Fitting a nanobody to an SprT-like protein

A binder for this site has to cover oily side chains while satisfying the charged and polar groups among them. The target is an SprT-like domain-containing protein from Chloroflexota, and the binder is a nanobody with three binding loops, CDR1 to CDR3. All structures and binding effects here are inferred by computation, not observed.

Target: MSATHDLAKDYDFYPQLSIKGTRQPSSDAMLCSCILKLQQAFVPPVLPFDWVGAVKYEFKDIKQLGLTSKGSIILNPRHITEWTVVHELAHAWDAANDWLISDIMRKETHSGFLWQWLHLRFREQKLFWYYVGSPPAPCGIDKNFNAKEDFAESVTAYLFPDEARRKASKRGYSYEVNGFIHFHDTTRGNFIHSLFRNG

Starting nanobody: QVQLVESGGGLVQAGGSLRLSCAASGFTFRPLGMGWYRQAPGKQRELVAAIYILGITEYADFVEGRFTISRGNAKNTVYLQMNSLSVEDTAVYYCATLSFTGSGDLKSYWGQGTQVTVSS

Computed backbone of the complex, before any changes:
Amino acid sequence: MSATHDLAKDYDFYPQLSIKGTRQPSSDAMLCSCILKLQQAFVPPVLPFDWVGAVKYEFKDIKQLGLTSKGSIILNPRHITEWTVVHELAHAWDAANDWLISDIMRKETHSGFLWQWLHLRFREQKLFWYYVGSPPAPCGIDKNFNAKEDFAESVTAYLFPDEARRKASKRGYSYEVNGFIHFHDTTRGNFIHSLFRNG
Amino acid sequence: QVQLVESGGGLVQAGGSLRLSCAASGFTFRPLGMGWYRQAPGKQRELVAAIYILGITEYADFVEGRFTISRGNAKNTVYLQMNSLSVEDTAVYYCATLSFTGSGDLKSYWGQGTQVTVSS
């Protein structure tokens, strides 16, 4: 029995936490800490694990950092970070709601392929897609970047704003140049904030 | 508990105007979206207009600029201004909201509907 105690016990909802695969105490603790951080973002608070529906978590040595489908999250324990875990949890949240959350954010931010295409045309590097809406998500350089990824990155950027700022800076983007100081000041930041707040 | 109160329906001659109102209350979280759907006899319910939490609007193609959705000063109130009405606009109009429950699930909430009848 591990010396690190199961954080899920503190929520009286640990039967809803189904974790399989090769487990390590540090991976379990990180997953639970990220779930807690997301739950604590809601005002008023929501019950743990209910906001995404029933989700089965698996730690598995896969090529990706994580994979999410409706009701299922697979995380690579070897390269797990808080960013990756929250990103996949956000996907699970979106999936539990038929991907409607990311589609509405795409509309609210005026994001779309035309804006991404203009950035790709002028970069002259590997094929990357930037969601140009105002302002773009910090990690939108993947050729597979889309509204779902934009949402997951935006939730993560909301919860980890200093890391979001560092990631954006590496892409030559500064929120300050666009009249914003932090991700929270952006249209994406305001959208995510509104999801967590009653009023 | 969530309540949606619709008003403003009725009988109007073709070419005329109506303004529908919907007041929504009892939500734990602000609605992510609010809007109007309609259902004519024998047809499926269809979107007319929606307004989302930061103010972006969406209209069905058949609206063709004749209708305008807007938010009121009161929290969670939405209006549909309908101009240049034709007989084809005759339907029951439903206010709808999309909001998170206390468990974090998005759920659609619907009003009872208000009849709009356009006579020739």

Numbering is sequential along each chain. Each mutant is made from, and compared with, the working design, meaning the best so far. Edited residues always belong to the nanobody.

Q: F29 in CDR1 rests against target F42, P44, V46 and N198, and Y52 in CDR2 against target I104, K107 and E108. What do F29->Y and Y52->K do?

A: The mutant ranks far lower and has no reliable pose. A hydroxyl among oily residues or a positive charge near target K107 could be responsible.

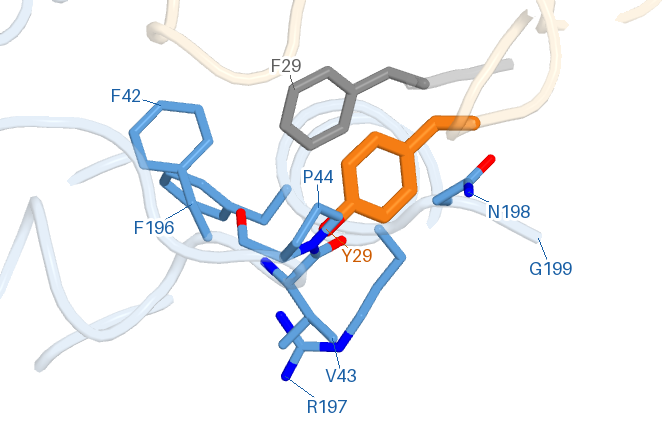
F29->Y, laid onto the earlier pose near target F42, P44 and N198, with the old side chain gray, the new orange and target residues blue. Here and below, any dashes link polar atoms that lie close in one sampled model; a bond that most other predictions lack is treated as absent in the text.

Q: In CDR3, G102 only grazes target V46 and L47, G104 target V46, W51, W93 and N97, and D105 target D50, W51 and N97. How do G102->E, G104->L and D105->R fare?

A: Predicted affinity increases, and all three edits enter the working design. The new leucine nestles against target F42, V46, F49 and W93, its backbone hydrogen-bonding to W93 and N97. R105 forms a salt bridge with target D50, while E102 makes little contact. Filling an oily hollow and replacing a repelling charge probably help, though neither is tested alone.

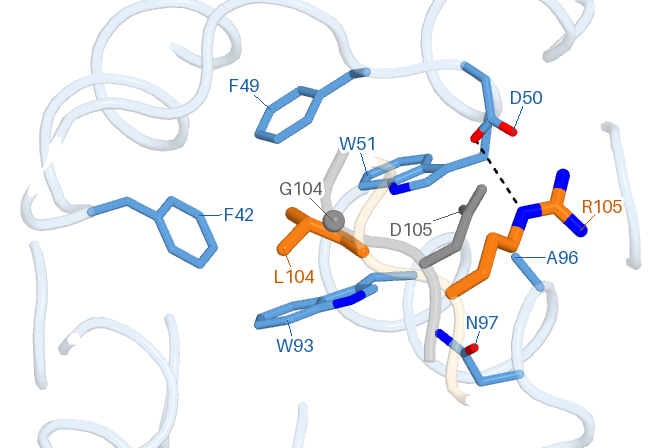
G104->L and D105->R with target F42, F49, D50 and W93.

Q: I53 lies against target F191 and S194, and L106 against target N97 and L100. Their backbones bond to target E108 and N97, respectively. What about I53->V with L106->E?

A: A much weaker binder is expected, and its placement is uncertain. Both edits may sacrifice nonpolar contact, one by shrinking and the other by adding charge.

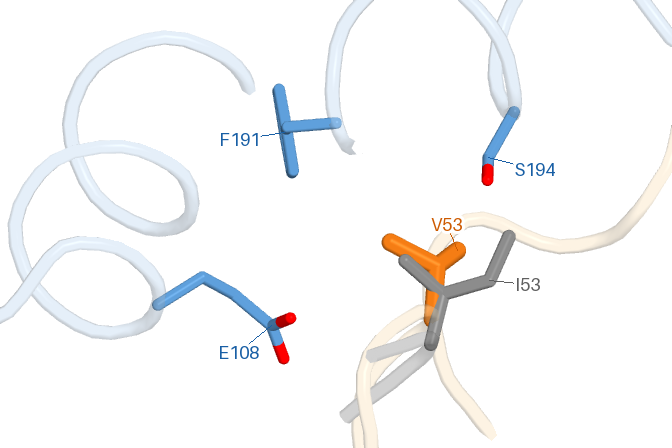
I53->V with target E108, F191 and S194.

Q: L54 touches target E108, N190 and F191, with a backbone bond to E108. F100 touches target W93 and I101. What follows from L54->E and F100->Y?

A: The pair is predicted to be severely damaging. No dependable pose emerges, but an acid beside target E108 and a hydroxyl in oily surroundings are both plausible costs.

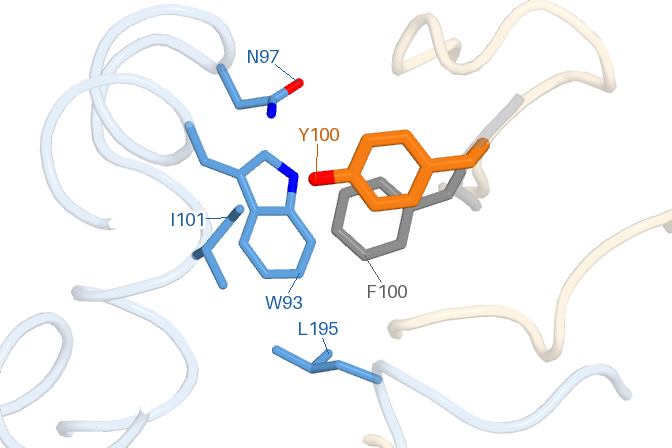
F100->Y, laid onto the earlier pose near target W93, I101 and L195.

Q: T28 skims target N198 and G199, and G33 has no lasting contact. How do T28->L and G33->I compare?

A: This mutant ranks higher and becomes the working design. L28 meets target P44 and I33 meets target I104, suggesting that more oily surface is buried. Elsewhere, nanobody R105 gains a hydrogen bond to the backbone of target A96.

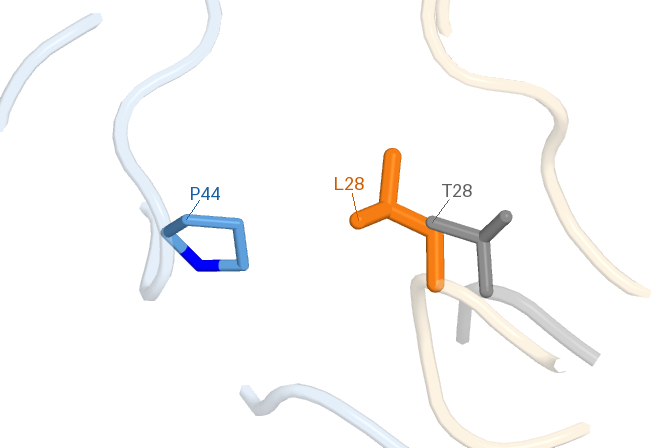
T28->L with target P44.

Q: I53 contacts target F191 and S194, while R105 bonds to target D50 and A96. What happens with I53->Q and R105->F?

A: Predicted affinity decreases. Q53 keeps target S194 and bonds to E108 through its backbone, but leaves F191. F105 leans on target W51 and A96, which may not repay the lost salt bridge.

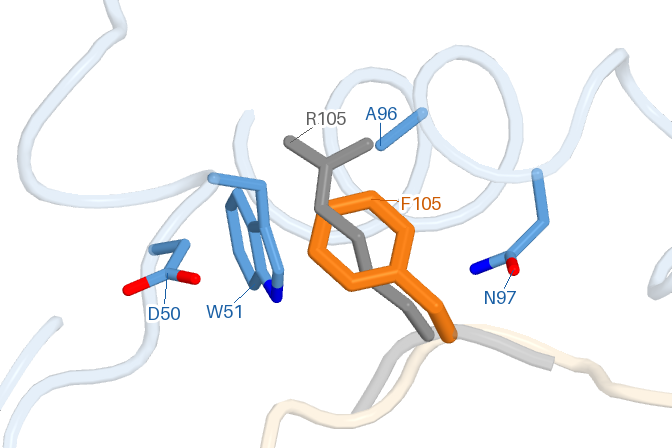
R105->F with target D50, W51 and A96.

Q: F100 sits against target W93 and I101, and R105 pairs with target D50. What do F100->Y and R105->Y bring?

A: The mutant ranks far worse. Y100 keeps target W93 but trades I101 for F42 and L195, bonding to the L195 backbone. Y105 touches target W51 and A96 without a salt bridge. The new contacts apparently count for less than those lost.

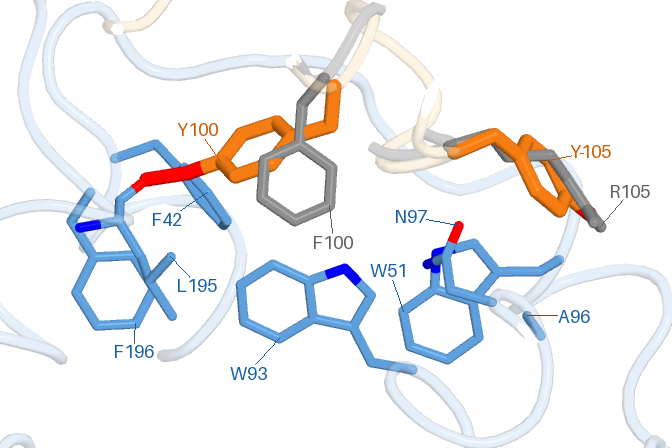
F100->Y and R105->Y with target W51, W93, A96 and L195.

Q: L54 covers target E108, N190 and F191, and R105 holds target D50 and A96. How do L54->F and R105->G fare?

A: Predicted affinity decreases sharply. F54 keeps the leucine's partners, whereas G105 merely brushes target N97, and CDR1 contacts rearrange. Losing the arginine's bonds is a likely cause, though the bulkier ring may contribute.

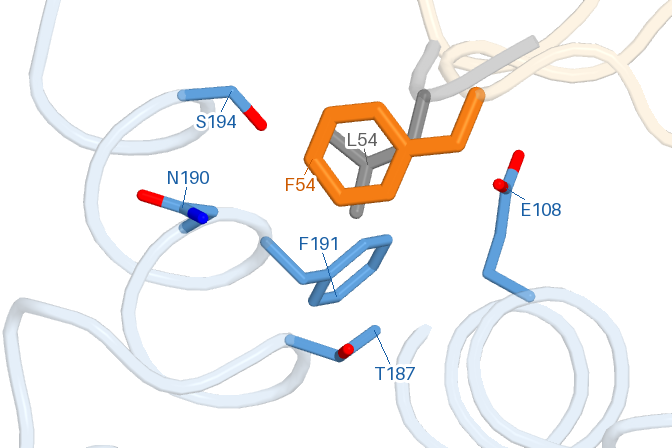
L54->F with target E108, N190 and F191.

Q: R30 touches target G199 and shares a backbone bond with target R197, while L54 meets target E108, N190 and F191. What about R30->G with L54->Y?

A: This mutant ranks far lower. G30 hardly reaches the target, and Y54 loses target F191. A looser CDR1 or a poorly fitting ring could explain the drop.

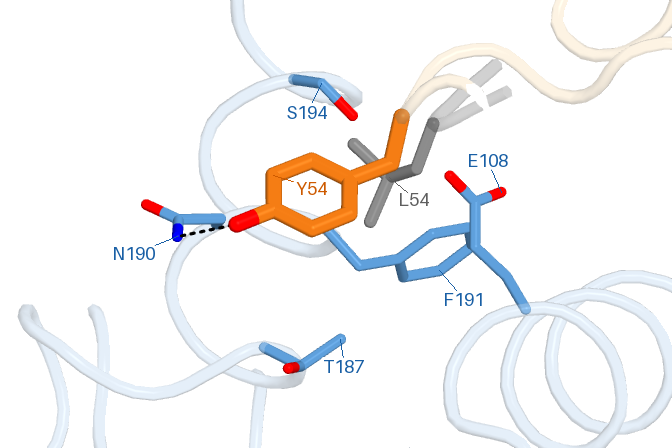
L54->Y with target E108, N190 and F191.

Q: Y52 lies across target I104, K107 and E108, S103 grazes target D50 and W51, and L106 touches target N97 and L100. What do Y52->F, S103->R and L106->D do?

A: Together they are predicted to be very damaging. F52 keeps the same partners and R103 reaches target D50, but D106 loses target L100. Nanobody L104 and R105 each lose a hydrogen bond too, so a disturbed CDR3 seems the likelier cause.

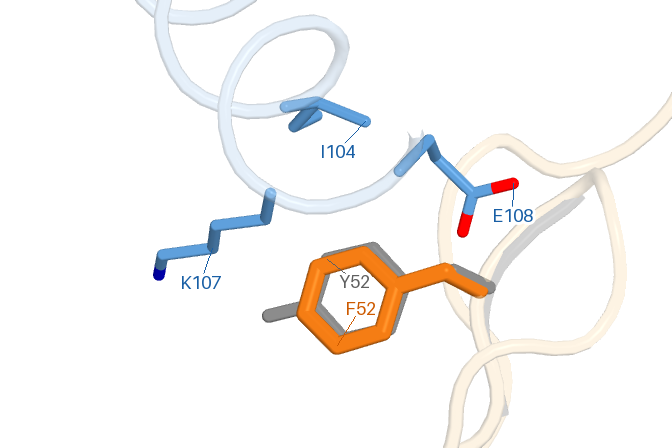
Y52->F with target I104, K107 and E108.

Q: E58 forms a salt bridge with target K107, and S103 skims target D50 and W51. How do E58->G and S103->Y compare?

A: A weaker binder is expected. Y103 finds target L47, G58 has no stable contact, and CDR1 contacts shift. The missing charge pair may outweigh what the tyrosine adds.

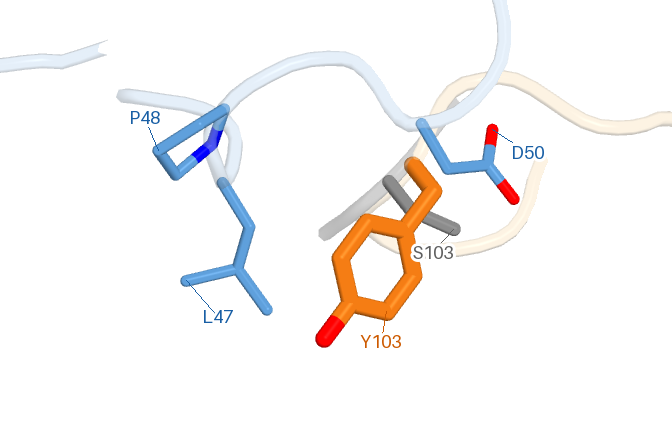
S103->Y with target L47, P48 and D50.

Q: G55 brushes target E108, I56 touches target E108 and H110, and R105 bonds to target D50 and A96. What follows from G55->K, I56->A and R105->W?

A: The mutant ranks worse. The K55 and A56 backbones bond to target E108, but contact with H110 goes. W105 rests on target W51 and A96, again suggesting that a ring poorly replaces the salt bridge.

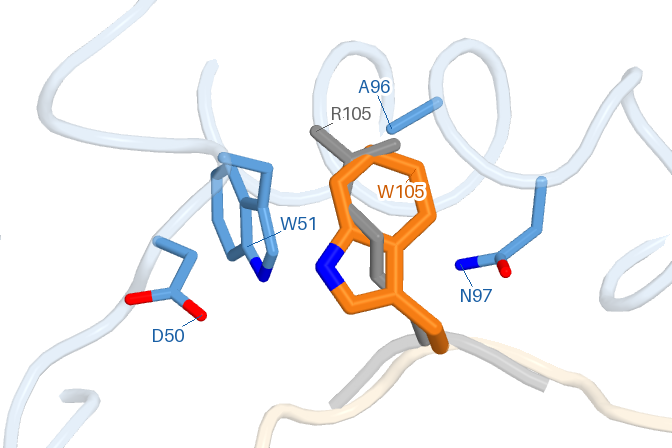
R105->W with target D50, W51 and A96.

Q: F29 covers target F42, P44 and V46, I33 meets target I104, and R105 pairs with target D50. What happens with F29->L, I33->V and R105->N?

A: Predicted affinity decreases. V33 still reaches target I104, but L29 retains only target F42, and N105 scarcely meets target A96 and N97. Reduced oily coverage and the lost charge may both matter.

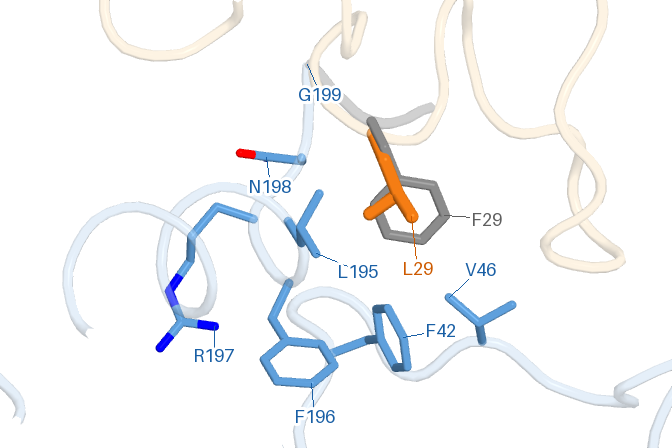
F29->L with target F42, V46 and F196.

Q: Y52 contacts target I104, K107 and E108. Nanobody L104 sits among target F42, V46, W51 and W93, with backbone bonds to W93 and N97. What about Y52->D with L104->Y?

A: The mutant ranks far lower and cannot be placed reliably. Aspartate might repel target E108, and tyrosine might crowd the leucine's hollow.

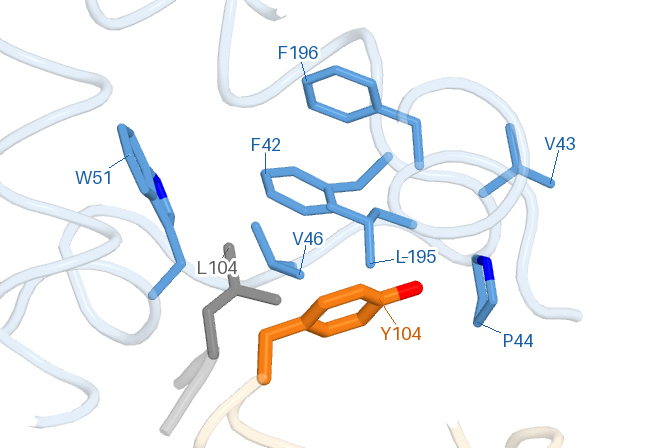
L104->Y with target F42, V46 and W51.

Q: I56 rests against target E108 and H110, and F100 against target W93 and I101. What do I56->T and F100->M bring?

A: The pair is predicted to be advantageous and joins the working design. T56 hydrogen-bonds to target E108 through both backbone and side chain, while M100 keeps target W93 and I101. The hydroxyl may suit the acid, and flexible methionine may fit more comfortably, but their effects cannot be separated.

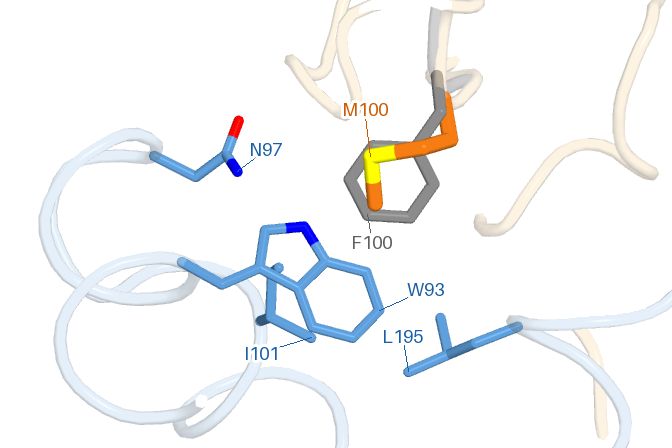
F100->M with target W93, I101 and L195.

Q: T56 bonds to target E108, and R105 to target D50 and A96. How do T56->D and R105->P fare?

A: A far weaker binder is expected. Both new residues lose those bonds and make only glancing contact, and nanobody F29 and M100 shed oily contacts. Target E108 probably repels the aspartate, while proline may distort CDR3.

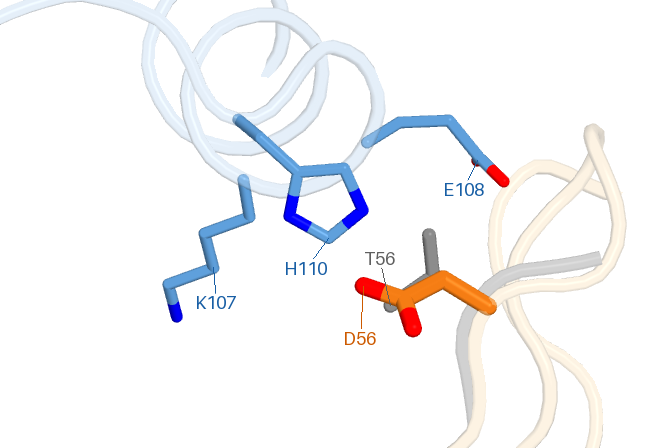
T56->D with target K107, E108 and H110.

The best design overall carries T28->L, G33->I, I56->T, F100->M, G102->E, G104->L and D105->R. It ranks far higher than the start, with a confidently predicted interface.

Final nanobody: QVQLVESGGGLVQAGGSLRLSCAASGFLFRPLIMGWYRQAPGKQRELVAAIYILGTTEYADFVEGRFTISRGNAKNTVYLQMNSLSVEDTAVYYCATLSMTESLRLKSYWGQGTQVTVSS

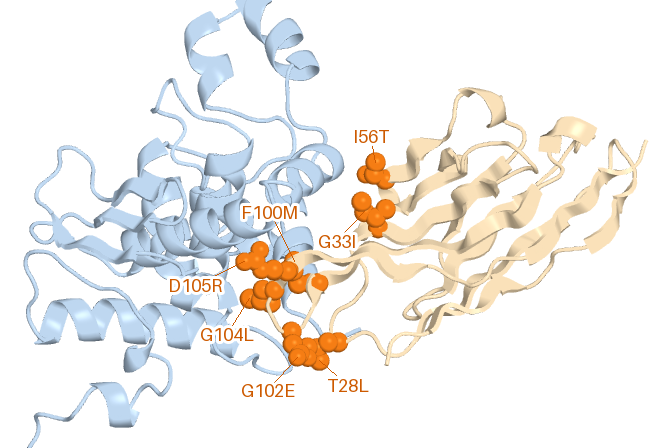
The final complex, with the target pale blue, the nanobody pale orange and side chains that differ from the start as orange spheres.

For this target, the predictions favor nonpolar contact from all three loops. In CDR1, L28 and F29 cover the patch around target P44, while L32 and I33 meet target I104. In CDR2, Y52 also covers target I104, and I53 and L54 meet target F191. In CDR3, M100 and L104 lie against target W93, and L106 reaches target L100. The favored polar partners are R105 for target D50, E58 for target K107 and T56 for target E108.

The predictions disfavor charges at nanobody positions 52, 54, 56 and 106, rings at 54, tyrosine at 29, 100 or 104, and giving up R105. Because every mutant combines edits, these preferences remain inferences, and the most often repeated is to keep an arginine facing target D50.